# Reading an antibody interface with Drosophila gonadal protein gdl

The target is gonadal protein gdl from Drosophila melanogaster: MADIPATSEGSANTSEAVVEYQQPTPEFLQRKIYFLVDQLRTYHSELPENLQTRISYDLLTELANCVLNDGIFVIVKALMELQHETERHLIKIRMQAENEYEIEVAEWRSKIKDPEELRHILGLMKIKHTKKLHESDTKIIEILDQKVNDQQSTLQKAGVPGFYVTENPKEIKIQMFLLDFILRLSRLKYEPGK

The starting antibody Fv is: VH: EVQLVESGGGLVQPGGSLRLSCAASGYSISSGTYWSWIRQAPGKGLEWLARIDVSDDKYYSTSLKSRLTISRDNSKNTLYLQLNSLRAEDTAVYYCARGLWSYRFDYWGQGTLVTVSS VL: DIQLTQSPSSLSASVGDRVTITCRASQSVSSSYLAWYQQKPGKAPKLLIYDASNRATGIPSRFSGSGSGTDFTLTISSLQPEDFATYYCQQYGIWPLTFGQGTKVEIK

Numbering is sequential along each chain. Antibody residues are marked VH or VL, and all others belong to the target. Every structure and outcome here is a computational prediction, with no experimental measurement behind it.

The modelled site is mostly helical. Arg54, Lys170 and Lys173 form a basic patch near nonpolar Pro169, Ile172, Met176 and Phe177, while Glu46, Asp180, Arg184 and Arg187 offer mixed charges. Each candidate is built on the baseline, the best design so far.

## VH p.Ser55Asn / VL p.Trp95Val

The starting design cannot be placed reliably on gdl, so these CDR-H2 and CDR-L3 residues have no known partners. Does this pair improve recognition?

No, predicted recognition worsens. One substitution adds an amide and the other removes a large ring, but the placement stays too uncertain to blame either.

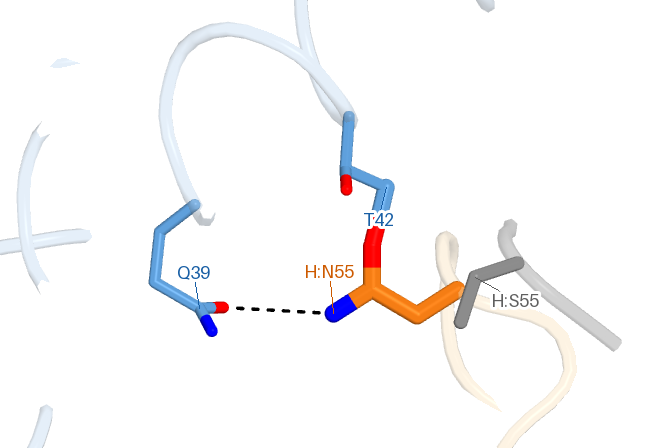
VH p.Ser55Asn near Gln39 and Thr42, with the old binder laid onto the new pose, the old side chain gray, the new one orange and target residues blue. The close-ups each come from a single predicted structure, whose polar contacts are dashed; the discussion ignores those that don't recur across predictions.

## VH p.Asp57Glu

VH Asp57 in CDR-H2 also has no assignable contacts. Does lengthening it to glutamate cost affinity?

Yes, predicted affinity falls. The charge is unchanged, and without a dependable pose the cause is unclear.

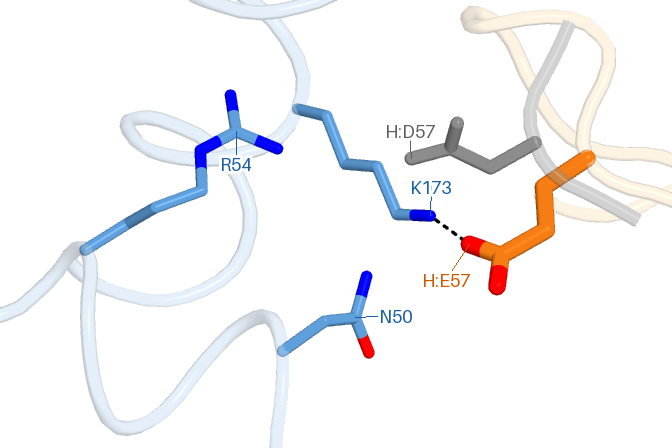
VH p.Asp57Glu with Asn50, Arg54 and Lys173.

## VH p.Asp57Arg / VL p.Ile94Val

This candidate reverses that charge and trims a CDR-L3 side chain, both with unknown partners. What should we expect?

Binding is likely impaired. The complex remains unsettled and offers no explanation, and the start is still the baseline.

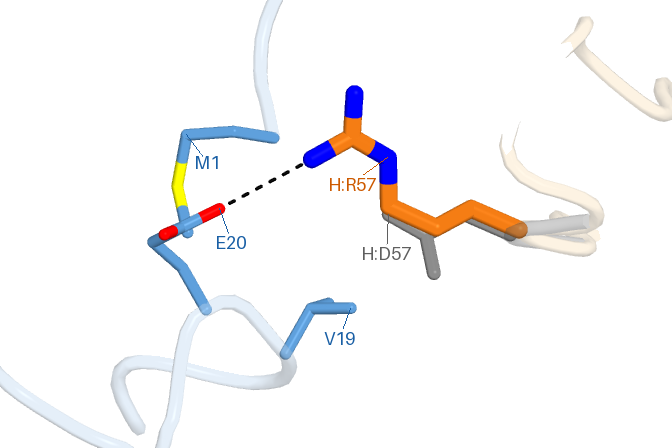
VH p.Asp57Arg near Met1, Val19 and Glu20, with the old binder laid onto the new pose.

## VH p.Ser55Asp / VL p.Gly93Ser

Here CDR-H2 gains an acid and CDR-L3 a small hydroxyl, again at positions without established contacts. How does the candidate compare?

It is predicted to outperform the start by far and becomes the baseline. In a now credible pose, VH Asp55 forms salt bridges with Arg54 and Lys173 and rests against Pro169, Lys170 and Lys173. VL Ser93 only grazes Glu46 and Arg184. The acid plausibly complements the basic patch while serine restrains a flexible loop, but their contributions cannot be separated here.

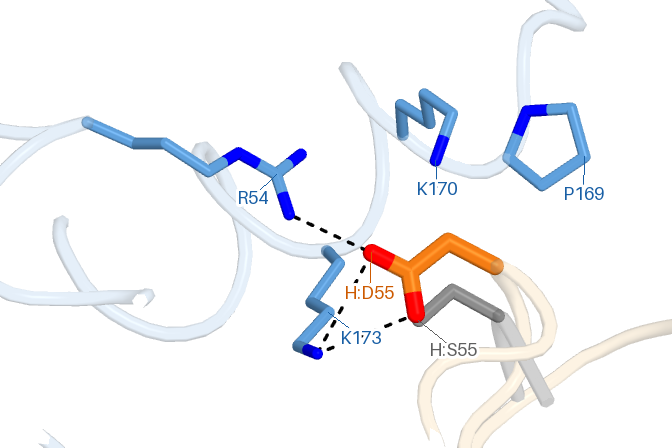
VH p.Ser55Asp with Arg54, Pro169, Lys170 and Lys173.

## VL p.Ser31Thr / VL p.Ser93Gly

VL Ser31 in CDR-L1 lies against Arg184 and hydrogen-bonds to it, whereas VL Ser93 makes only glancing contact. Do threonine and glycine improve recognition?

No, predicted recognition worsens sharply, and the pose becomes unreliable. The added methyl may crowd Arg184, or glycine may loosen CDR-L3.

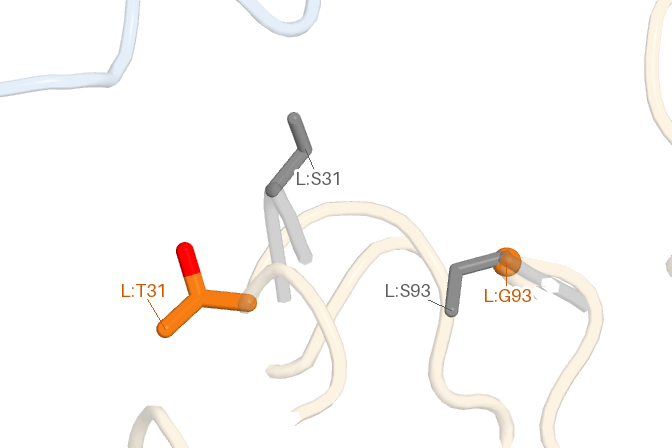
VL p.Ser31Thr / VL p.Ser93Gly, with the old binder laid onto the new pose.

## VH p.Asp55Ile

VH Asp55 pairs with Arg54 and Lys173. Does the isoleucine variant lose affinity?

Yes, the predicted loss is large, and no trustworthy pose remains. This lone substitution suggests that the basic patch favors a carboxylate over a branched hydrocarbon, which cannot offset its charge.

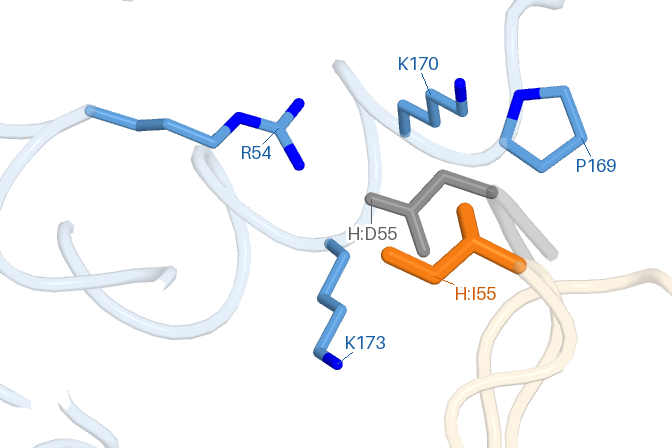
VH p.Asp55Ile with Arg54, Pro169, Lys170 and Lys173.

## VL p.Ser30Thr / VL p.Ser93Gly

VL Ser30 in CDR-L1 hydrogen-bonds to Glu46 and Arg184, the same residues that VL Ser93 brushes. What is the expected result of replacing both?

Binding is likely much impaired, and the placement turns uncertain. Both candidates that restore VL Gly93 fare badly, which casts suspicion on glycine, although each also carries a threonine substitution.

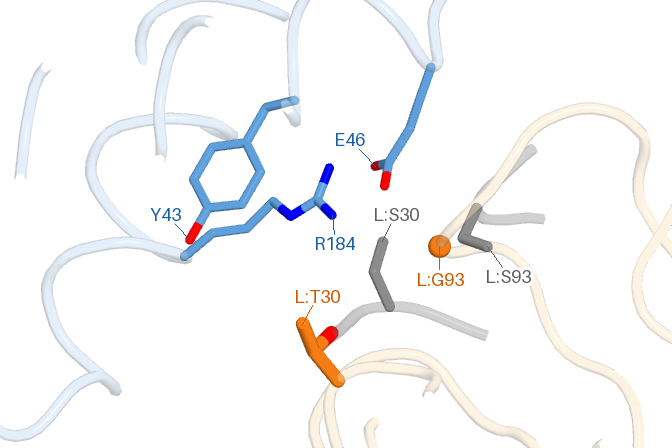
VL p.Ser30Thr / VL p.Ser93Gly with Tyr43, Glu46 and Arg184.

## VL p.Tyr33Trp

VL Tyr33 in CDR-L1 hydrogen-bonds to Asp180 and sits against both Asp180 and Arg184. How does tryptophan compare?

It falls far short in predicted affinity, leaving no reliable contacts to inspect. Tryptophan lacks the hydroxyl and needs more room, so it probably fits poorly among these charged residues.

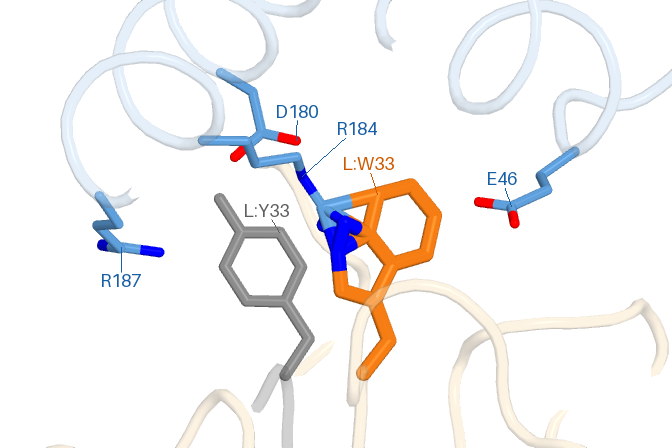
VL p.Tyr33Trp with Glu46, Asp180, Arg184 and Arg187.

## VL p.Ile94Ser

VL Ile94 rests against Glu46 in the baseline. Does serine improve recognition?

Yes, predicted recognition improves, and the substitution is carried forward. Serine keeps the Glu46 contact, and a small polar group may suit that acid better than a hydrocarbon does. Elsewhere, VH Asp57 gains a salt bridge with Lys170 and VH Val54 loses its packing against Lys173, so the benefit may be partly indirect.

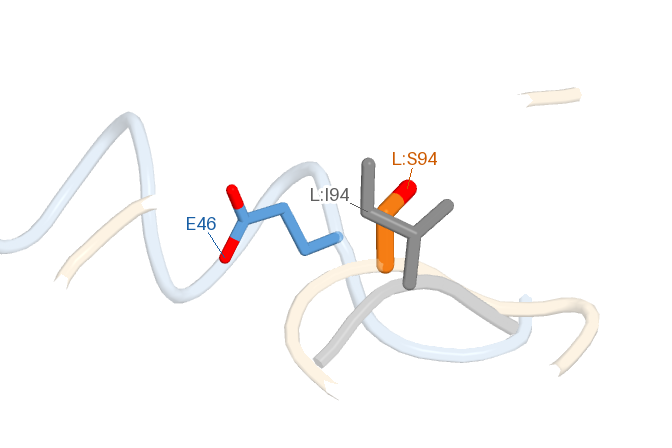
VL p.Ile94Ser with Glu46.

## VL p.Ser93Lys / VL p.Ser94His

VL Ser93 skims Glu46 and Arg184, while VL Ser94 leans on Glu46. Do lysine and histidine cost affinity?

Yes, predicted affinity drops steeply, and the pose is no longer dependable. Although lysine could in principle pair with Glu46, the two larger side chains may overcrowd this loop.

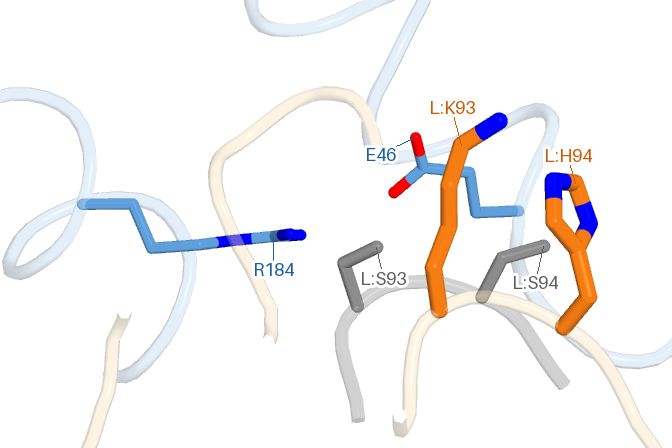
VL p.Ser93Lys / VL p.Ser94His with Glu46 and Arg184.

## VH p.Val54Phe / VH p.Ser102Thr

VH Val54 in CDR-H2 scarcely reaches Pro169, and VH Ser102 in CDR-H3 hydrogen-bonds to Asp180. What should enlarging both do?

Binding is likely improved, and both substitutions enter the baseline. VH Phe54 spreads across Pro169, Ile172, Lys173 and Met176, whereas VH Thr102 gives up the hydrogen bond and just brushes Asp180. Covering nonpolar surface is a plausible source of the gain, but neither substitution is tested alone.

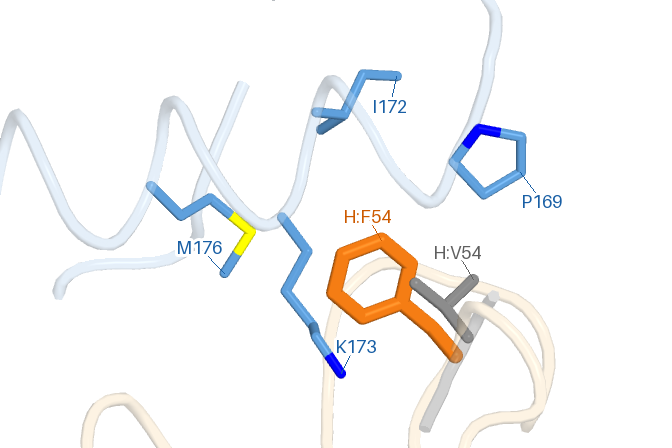
VH p.Val54Phe with Pro169, Ile172, Lys173 and Met176.

## VH p.Asp57Tyr

VH Asp57 now hydrogen-bonds to Asn50 and forms salt bridges with Lys170 and Lys173. How does tyrosine compare?

Its predicted affinity closely matches the baseline, which keeps aspartate. Tyrosine lies against Asn50 without either salt bridge. Hydrogen bonds from VH Asp55 to Lys170 and VH Tyr59 to Lys173 also disappear, while VH Tyr27 gains one to Glu87. The new contacts may compensate, but they do not fully explain the tie.

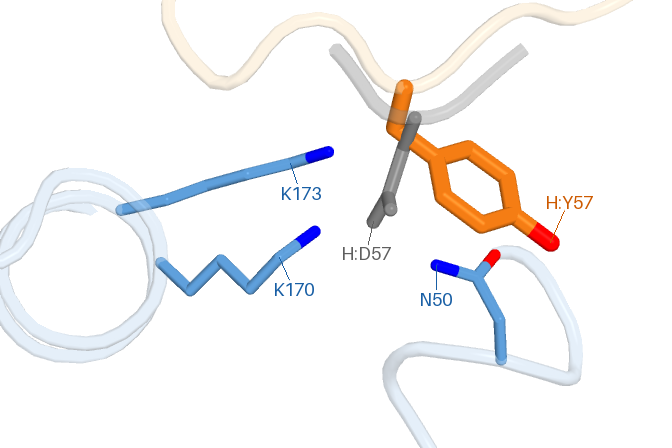
VH p.Asp57Tyr with Asn50, Lys170 and Lys173.

## VH p.Ser28Val / VL p.Ser31Asn

VH Ser28 in CDR-H1 grazes Ile141, and VL Ser31 hydrogen-bonds to Arg184. Do valine and asparagine improve recognition?

No, predicted recognition worsens. VH Val28 meets Asp137 and Ile141, while VL Asn31 touches Arg184 and Arg187 and hydrogen-bonds to the latter. The pose shifts, adding backbone hydrogen bonds between VH and the target's Arg94 and Glu102. However, VL positions 30 and 31 both lose their hydrogen bonds to Arg184, which may outweigh those additions.

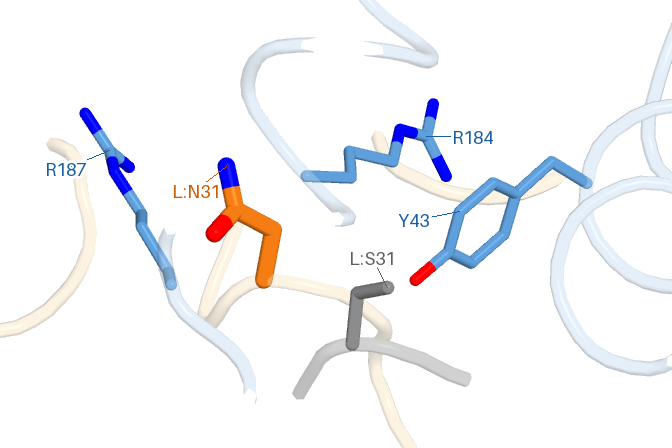
VL p.Ser31Asn with Tyr43, Arg184 and Arg187.

## VL p.Ser93Ile

VL Ser93 has only marginal contact with Glu46 and Arg184. Does the isoleucine variant lose affinity?

Yes, the predicted loss is large. Isoleucine presses against Glu46 and the pose moves, separating that residue from VL Ser94 and breaking its backbone hydrogen bond with VL Trp95. VH Glu1 and VH Tyr27 gain contacts, apparently without making up the difference. Serine may matter because it supports the loop's shape without crowding its neighbors.

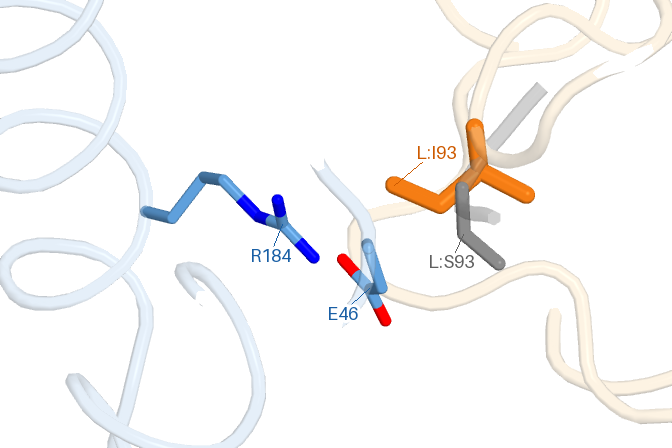
VL p.Ser93Ile with Glu46 and Arg184.

## The resulting design and what gdl favors

The best design is the candidate that introduces VH p.Val54Phe / VH p.Ser102Thr, and it also carries VH p.Ser55Asp / VL p.Gly93Ser / VL p.Ile94Ser. Its interface is modelled with confidence, and its predicted binding is far better than that of the start.

Its sequence is: VH: EVQLVESGGGLVQPGGSLRLSCAASGYSISSGTYWSWIRQAPGKGLEWLARIDFDDDKYYSTSLKSRLTISRDNSKNTLYLQLNSLRAEDTAVYYCARGLWTYRFDYWGQGTLVTVSS VL: DIQLTQSPSSLSASVGDRVTITCRASQSVSSSYLAWYQQKPGKAPKLLIYDASNRATGIPSRFSGSGSGTDFTLTISSLQPEDFATYYCQQYSSWPLTFGQGTKVEIK

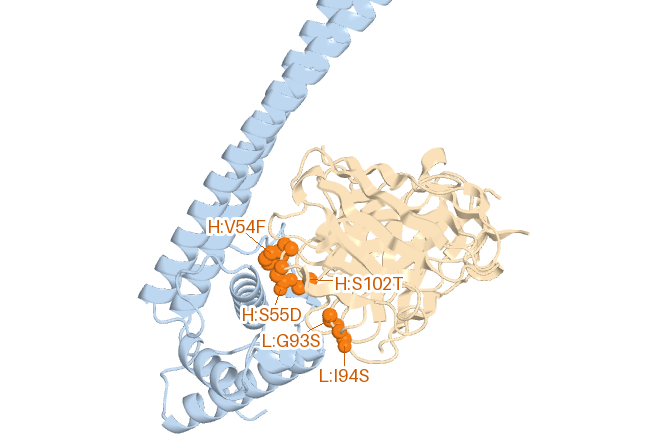
The whole final complex, with the target pale blue, the binder pale orange and side chains that differ from the start as orange spheres.

At the basic patch, the predictions favor aspartate at VH 55, which joins VH Asp53 and VH Asp57 around Lys173. The charge at VH 57 appears negotiable, since tyrosine does about as well, though glutamate fares worse in the starting design.

On the nonpolar surface, they favor aromatic rings. VH Phe54, VH Tyr34 and VH Trp101 gather around Met176, and VH Tyr103 meets Phe177.

Among the mixed charges, they favor hydroxyl groups. VL Ser30 and VL Ser31 hydrogen-bond to Arg184, and VL Tyr33 to Asp180 and Arg187. Serines at VL 93 and 94 accompany a backbone hydrogen bond between VL Trp95 and Glu46.

The predictions argue against isoleucine at VH 55, tryptophan at VL 33, and bulk or probably glycine at VL 93. They also caution against adding contacts at the expense of the hydrogen bonds to Glu46 and Arg184.